Side chains at the interface of a minibinder and olivetolic acid cyclase

The target is olivetolic acid cyclase, an enzyme of cannabinoid biosynthesis in Cannabis sativa. The site is a largely helical surface of mixed nonpolar and polar residues.

Target sequence: MAVKHLIVLKFKDEITEAQKEEFFKTYVNLVNIIPAMKDVYWGKDVTQKNKEEGYTHIVEVTFESVETIQDYIIHPAHVGFGDVYRSFWEKLLIFDYTPRK

Starting minibinder, 94 residues: GRKEIIWHIQAFLAFLLALLPTMEGYEKELATATRLIKMANDKNITDKEVEEVKKEFVAILKKAKREHPSKLGIRNLTKFAVKALYGIEDDDDN

The predicted pose of the binder on its target:
Amino acid sequence: MAVKHLIVLKFKDEITEAQKEEFFKTYVNLVNIIPAMKDVYWGKDVTQKNKEEGYTHIVEVTFESVETIQDYIIHPAHVGFGDVYRSFWEKLLIFDYTPRK
Amino acid sequence: GRKEIIWHIQAFLAFLLALLPTMEGYEKELATATRLIKMANDKNITDKEVEEVKKEFVAILKKAKREHPSKLGIRNLTKFAVKALYGIEDDDDN
């Protein structure tokens, strides 16, 4: 049963647009390295209905199950990504769900 | 110890495989990193081979840092890798 892994994030003020692009391009490339990751999409908030919260961007990753999320979490490439890019974000909100209609 | 060093090599090399494709002209370095991670994943890796992997990995990072000084992914990776592999802070140069 597919699971959507959502990461809503706010970058620190000093992070430039070019650096945000680097962050997302590098993250998307993990799909080619971490077998558990199926699809990755990201985007900027276009309606800004919750400006006070400060979140600006979202990443969506598809996993085949909750168990495969654990494979992703412990994968060396993901750990390395976290180490390198932890200093970019001010805060994250993570939400994992099984899509329903 | 040696196991800890190999683990760090594996993690940083695996991440580097995601980062280098964002950099134009680094196809040779990507091929090298691919070979190095295969060596690091070999359970029979020798001490000499570990030192070779460390040197070649750091050489890629130093070239990238020199050529792309404003790319924070390279700066941060270089800082953490040098510290983990050699116990040295890489704050401004090296």

The binder faces the site mainly with its first and fourth helices. No design here has been made or tested; all structures and binding effects are predictions. Each variant changes binder residues in the running best, initially the starting design.

Problem. Binder Pro21 grazes target Asn29, and binder Phe80 rests on target Asp83. How does the Pro21→Leu, Phe80→Lys variant bind compared with the running best?

Solution. It is predicted to bind far more weakly and is dropped. No reliable pose emerges, so contacts cannot explain the loss or assign it to either change.

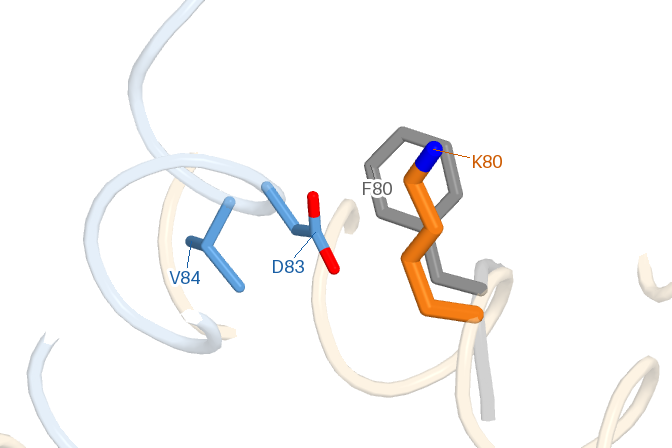
Phe80→Lys near target Asp83 and Val84, with the old side chain gray, the new one orange and target residues blue. In every panel, a dashed line is a polar contact in that particular model; the text counts only contacts that most of the models share.

Problem. Binder Phe15 touches target Thr26, Gly80, Phe81, Val84 and Tyr85, while binder Gly73 makes a backbone hydrogen bond to target Glu22. Phe15→Gln with Gly73→Lys: keep or toss?

Solution. Toss; predicted binding worsens greatly, and the binder's placement is uncertain. Losing a nonpolar ring could be costly, as could crowding lysine into a glycine's space.

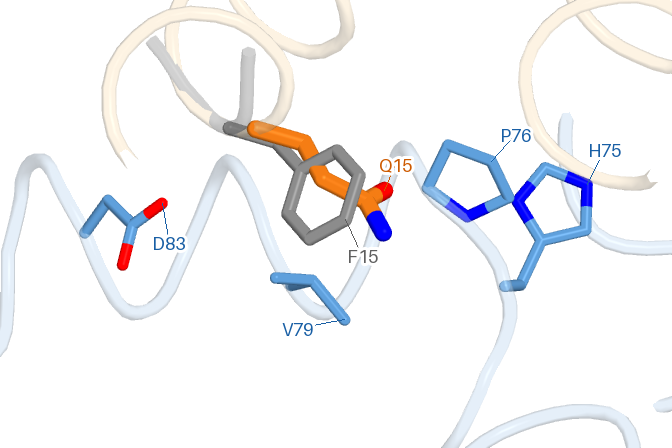
Phe15→Gln, with the old binder overlaid on the new pose, near target His75, Pro76, Val79 and Asp83.

Problem. Binder Ala14 sits against target Pro76 and Ala77. Does Ala14→Val hurt binding?

Solution. Yes, predicted binding falls sharply, so alanine stays. There is no dependable pose to inspect, but a branched side chain may be too bulky where the helices approach closely.

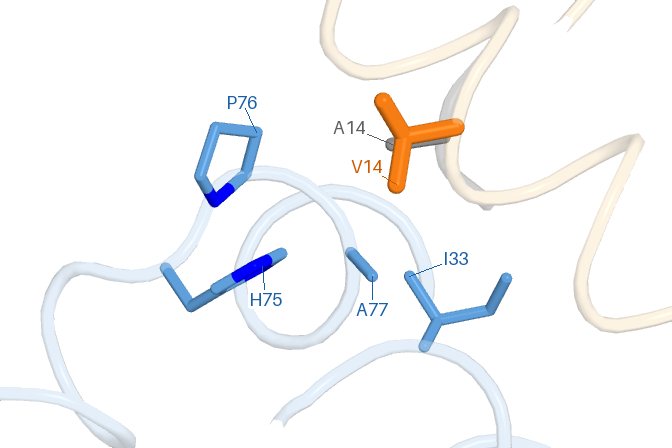
Ala14→Val beside target Ile33, His75, Pro76 and Ala77.

Problem. Binder Leu19 contacts target Thr26, and binder Leu77 contacts target Val84. What is the effect of Leu19→His with Leu77→Ile?

Solution. Unfavourable: modelled binding suffers, and both leucines stay. His19 touches target Glu22 and Lys25 and hydrogen-bonds to Thr26, while Ile77 still meets Val84. The pose shifts, so target Pro76 meets binder Ile6, Trp7 and Gln10 instead of Ala11 and Ala14. Unseating those alanines may outweigh the new bond.

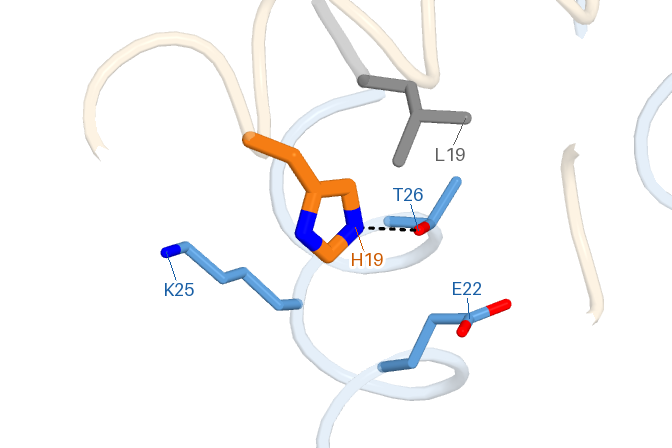
Leu19→His, with the old binder overlaid on the new pose, near target Glu22, Lys25 and Thr26.

Problem. Binder Leu17 leans on target Ile33. Is Leu17→Val worth making?

Solution. Probably not; binding is predicted to fall, and the variant is set aside. Valine still reaches Ile33, but binder Ala14 loses target Pro76, and binder Trp7 moves from target Val79 to Pro76. The shorter side chain may alter how the helix sits.

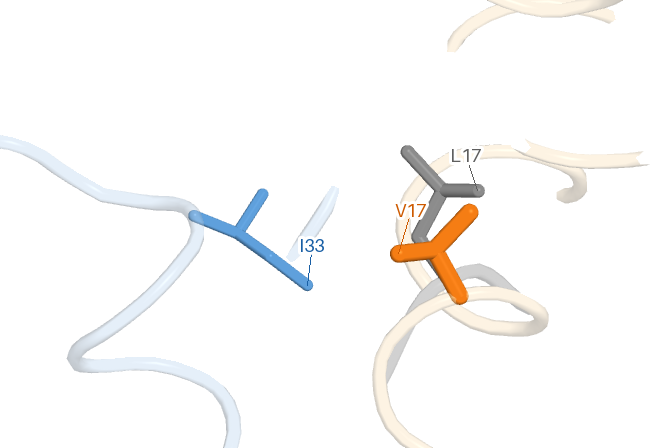
Leu17→Val next to target Ile33.

Problem. Binder Leu19 rests on target Thr26, and binder Pro21 skims target Asn29. If Leu19→Thr and Pro21→Leu were made, would binding suffer?

Solution. Yes, predicted binding suffers badly, and neither is kept. Leu21 meets target Asn29 and Asn32, but Thr19 hardly reaches Thr26. Binder Ala18 loses its backbone hydrogen bond to Asn29, and binder Leu17 leaves target Ile33. These losses plausibly outweigh the gains.

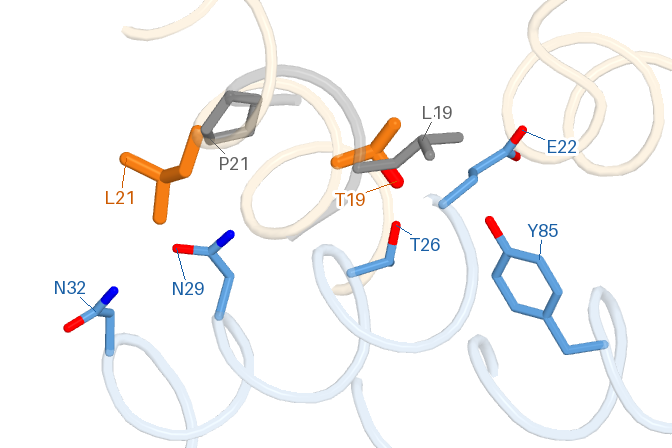
Leu19→Thr and Pro21→Leu with target Glu22, Thr26, Asn29, Asn32 and Tyr85.

Problem. The backbone of binder Gly73 hydrogen-bonds to target Glu22. How does the Gly73→Ala variant compare with the running best?

Solution. It is predicted to bind far more tightly and becomes the running best. Ala73 gives up that bond and touches target Tyr85, while binder Leu19 gains contact with Glu22. The methyl group probably fills a small gap, and alanine may also steady the fourth helix.

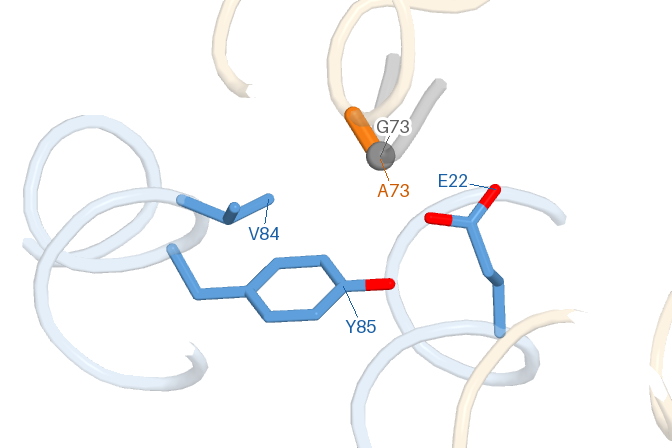
Gly73→Ala among target Glu22, Val84 and Tyr85.

Problem. Binder Leu17 touches target Ile33, and binder Phe80 touches target Asp83. Leu17→Val with Phe80→Leu: keep or toss?

Solution. Keep; computed binding improves slightly, and both carry forward. Val17 retains Ile33, and Leu80 reaches target Val84 as well as Asp83. Since Val17 alone is unfavourable, Leu80 may supply the gain, although that earlier comparison lacks Ala73.

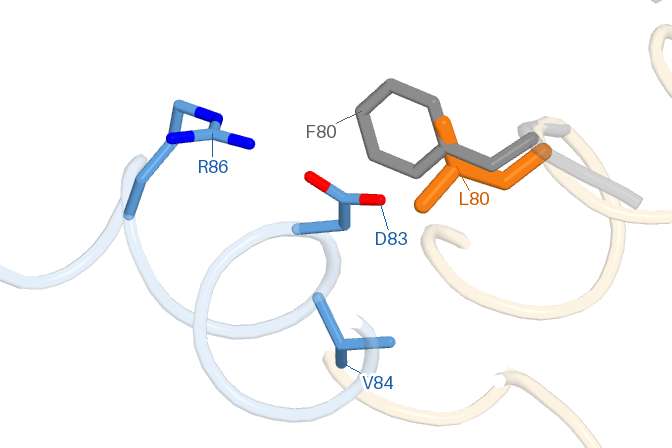
Phe80→Leu beside target Asp83, Val84 and Arg86.

Problem. Binder Val17 meets target Ile33, and binder Thr22 meets target Lys25. Does Val17→Ile with Thr22→Leu hurt binding?

Solution. No, predicted binding is essentially unchanged, and the running best stands. Ile17 keeps Ile33, Leu22 spreads across target Glu22, Lys25 and Thr26, and binder Gln10 loses target Pro76. Leucine may gain little from such polar neighbours.

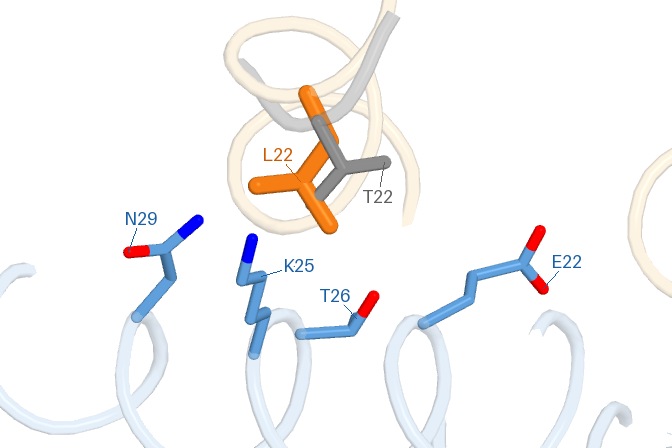
Thr22→Leu with target Glu22, Lys25, Thr26 and Asn29.

Problem. Binder Ala18 makes a backbone hydrogen bond to target Asn29. How would you characterise the effect of Ala18→Thr?

Solution. Unfavourable: expected binding weakens, so alanine remains. Thr18 keeps the bond and presses against target Asn29, Leu30 and Ile33, but binder Val17 loses Ile33 and binder Gln10 loses target Pro76. The added bulk seems to displace other contacts.

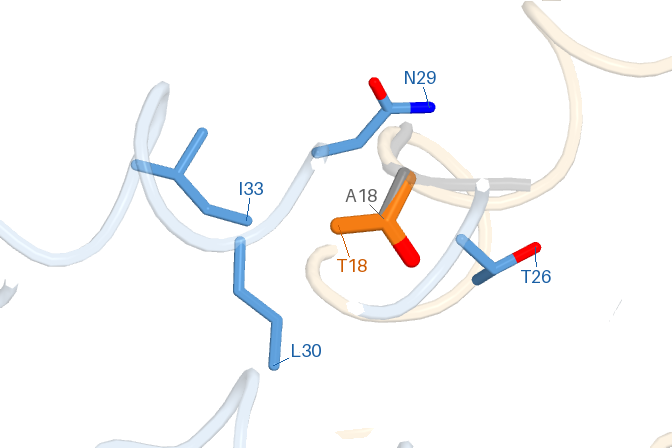
Ala18→Thr among target Thr26, Asn29, Leu30 and Ile33.

Problem. Binder Ala14 touches target Ala77, and binder Phe15 spans target Thr26, Gly80, Phe81, Val84 and Tyr85. Is Ala14→Gly with Phe15→Val worth it?

Solution. Probably, yes. A gain in binding is predicted, and this becomes the running best. Gly14 only brushes target Ile33 and Ala77, while Val15 keeps Gly80, Phe81 and Val84. Binder Phe12 now reaches target Gly80, and binder Ala18 settles against target Thr26 and Asn29. Smaller side chains may let the helix sit closer, though neither change can be credited alone.

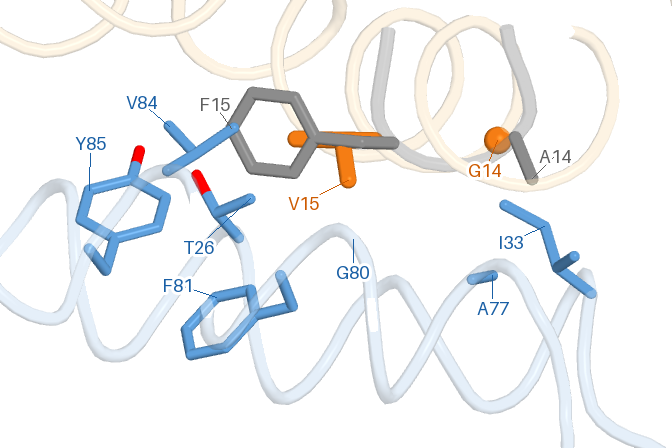
Phe15→Val and Ala14→Gly facing target Ile33, Ala77, Gly80, Phe81 and Val84.

Problem. Binder Phe12 lies over target Gly80. If Phe12→Tyr were made, would binding suffer?

Solution. No, it is predicted to hold steady, and phenylalanine stays. Tyr12 keeps Gly80 and hydrogen-bonds to target Asp83. That bond may only repay the cost of taking both groups away from water.

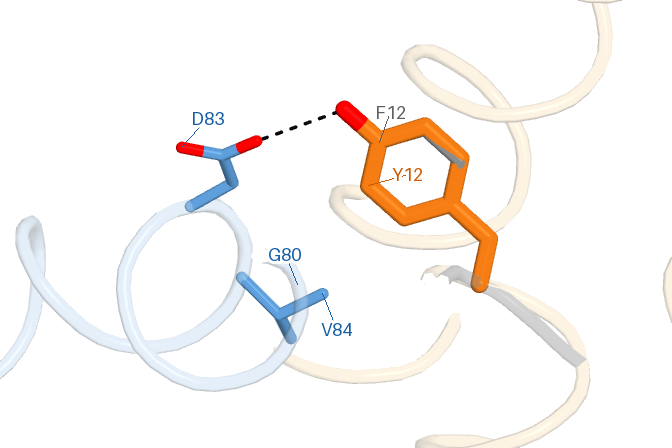
Phe12→Tyr near target Gly80, Asp83 and Val84.

Problem. Binder Ala11 touches target Pro76, while binder Ala18 touches target Thr26 and Asn29, its backbone hydrogen-bonding to the latter. How does the Ala11→Leu, Ala18→Asn variant compare with the running best?

Solution. It is predicted to bind much more weakly and is discarded. Leu11 adds target Val79 and Gly80; Asn18 keeps the bond but loses Thr26. Binder Phe12, Val15 and Val17 lose target Gly80, Phe81 and Ile33, respectively. Crowding at binder position 18 would fit the threonine result, but Leu11 may contribute.

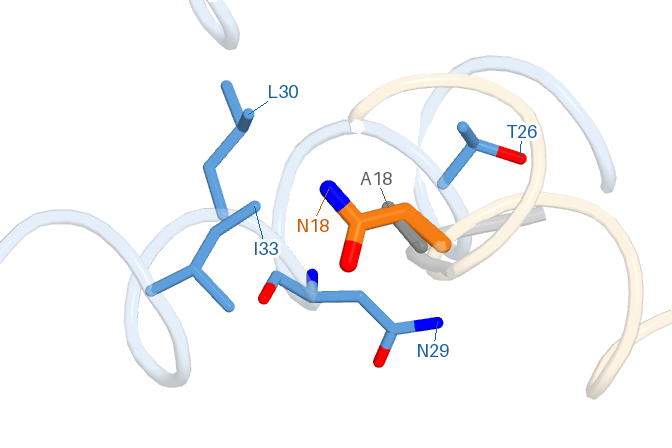
Ala18→Asn beside target Thr26, Asn29, Leu30 and Ile33.

Problem. Binder Ala11 rests on target Pro76, and binder Leu72 on target Phe88. Ala11→Val with Leu72→Gln: keep or toss?

Solution. Either; modelled binding is about the same, so the running best is retained. Val11 adds target Val79, and Gln72 still meets Phe88, while binder Phe12 loses target Gly80. Gains and losses may cancel.

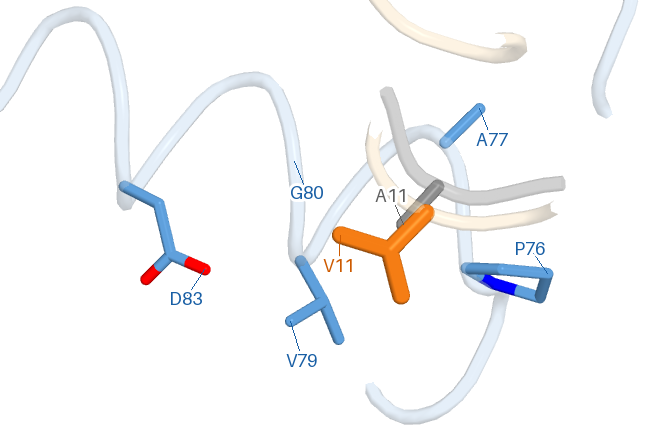
Ala11→Val with target Pro76, Ala77, Val79 and Gly80.

Problem. Binder Ala11 contacts target Pro76, and Lys71, in a binder loop, forms a salt bridge with target Glu22. Does Ala11→Met with Lys71→His hurt binding?

Solution. No, predicted binding hardly moves, and neither is adopted. Met11 extends to target Val79 and Gly80, and His71 hydrogen-bonds to Glu22. Binder Trp7 loses Val79, so methionine may largely be taking over an existing contact.

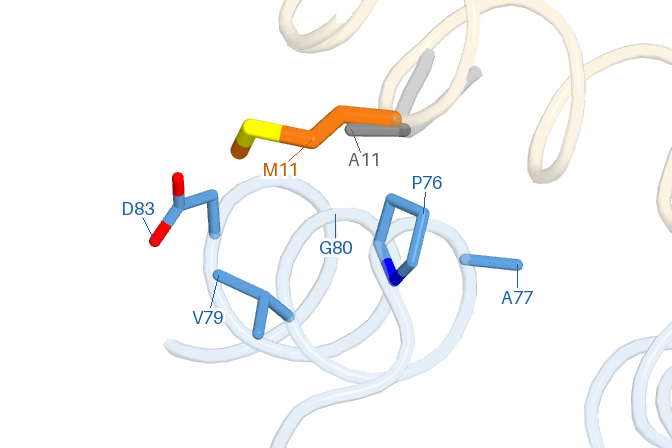
Ala11→Met near target Pro76, Ala77, Val79 and Gly80.

Problem. Binder Leu77 and Leu80 both touch target Val84, and Leu80 also meets target Asp83. What is the effect of Leu77→Tyr with Leu80→Tyr?

Solution. Unfavourable: computed binding declines, and the leucines remain. Tyr77 keeps Val84, but Tyr80 retains only Asp83. Binder Phe12 loses target Gly80, and binder Val15 loses target Phe81, suggesting that the larger rings disturb the first helix's fit.

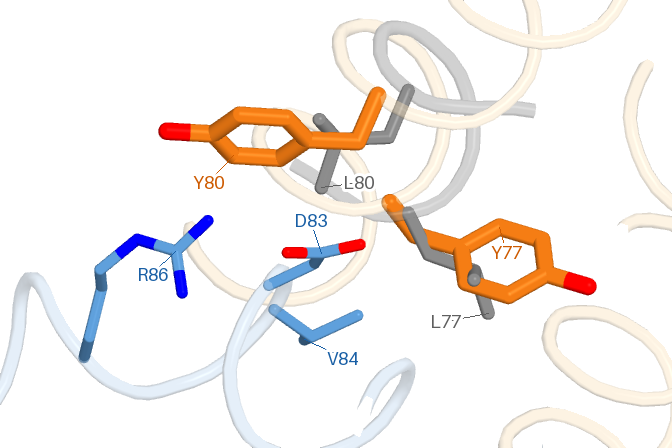
Leu80→Tyr and Leu77→Tyr beside target Asp83, Val84 and Arg86.

Problem. Binder Trp7 covers target Pro76 and Val79, and binder Val15 meets target Gly80, Phe81 and Val84. Is Trp7→Val with Val15→Gln worthwhile?

Solution. Probably not; binding is predicted to fall steeply, and the variant is dropped. Val7 scarcely reaches Pro76. Gln15 keeps valine's contacts and hydrogen-bonds to the backbone of target Ala77, but binder Ala18 no longer nestles against target Thr26 and Asn29. Losing the large ring, burying an amide, or both could be responsible.

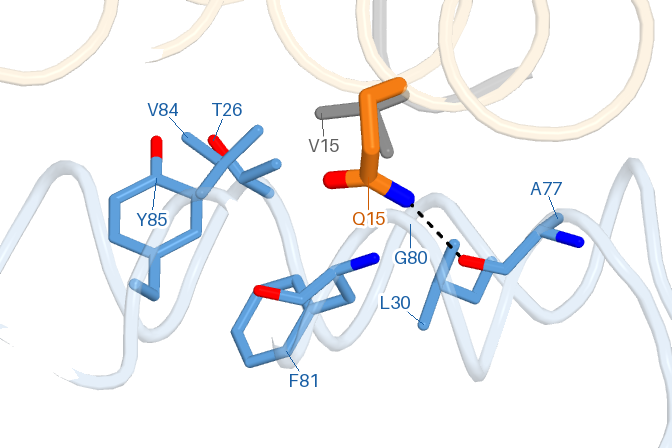
Val15→Gln among target Thr26, Ala77, Gly80, Phe81 and Val84.

Problem. Binder Val15 sits against target Gly80, Phe81 and Val84. If Val15→Thr were made, would binding suffer?

Solution. No, it is expected to hold steady, and valine stays. Thr15 preserves those contacts and hydrogen-bonds to the backbone of Phe81. Threonine resembles valine in shape, and the bond may offset burial of its hydroxyl.

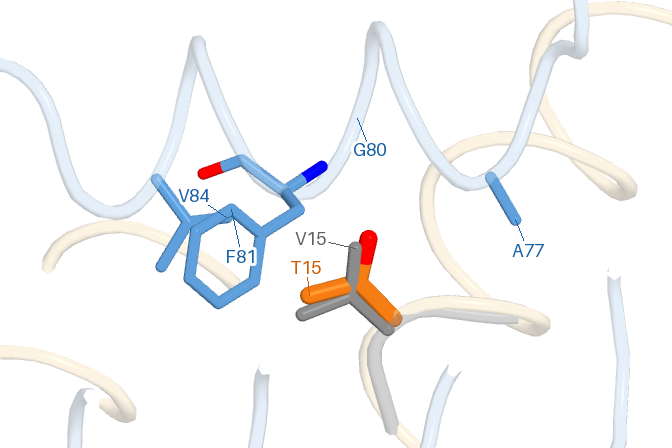
Val15→Thr with target Ala77, Gly80, Phe81 and Val84.

The best design overall carries Ala14→Gly, Phe15→Val, Leu17→Val, Gly73→Ala and Phe80→Leu. It is predicted to bind far better than the start, with a confidently modelled interface.

Final sequence: GRKEIIWHIQAFLGVLVALLPTMEGYEKELATATRLIKMANDKNITDKEVEEVKKEFVAILKKAKREHPSKLAIRNLTKLAVKALYGIEDDDDN

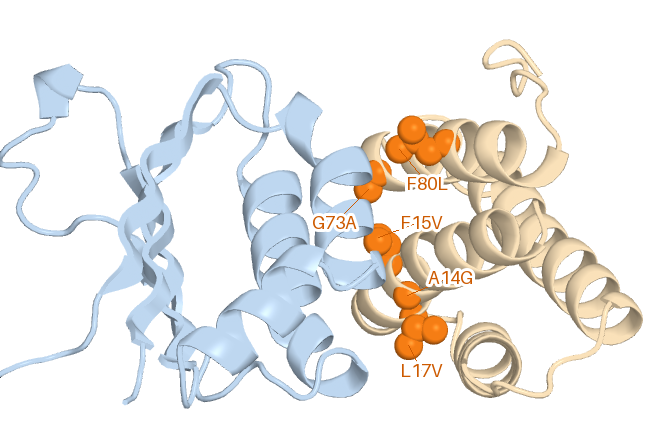
The final complex, with the target pale blue, the binder pale orange and side chains that differ from the start as orange spheres.

Against this target, the predictions favour compact side chains in the middle of the binder's first helix. That means glycine at 14 together with valine or threonine at 15, the latter position facing target Gly80, Phe81 and Val84, and alanine at 18, its backbone bonded to target Asn29. Around them, binder Trp7 covers target Pro76 and Val79, an aromatic ring at 12 covers target Gly80, and an aliphatic side chain at 17 meets target Ile33.

On the fourth helix they favour alanine at 73 against target Tyr85, the clearest gain from a single change, and leucines at 77 and 80 against target Val84. Binder Asn76 hydrogen-bonds to target Ser87 and the Val84 backbone, though no variant probes its importance.

The predictions disfavour valine at binder position 14 and threonine at 18. On the weaker evidence of paired changes, they also discourage glutamine at 15, asparagine at 18, polar replacements for Leu19, leucine at 21, shrinking Trp7, lysine at 73 or 80, and tyrosines at 77 and 80. Overall, they favour a close fit over added bulk or extra hydrogen bonds.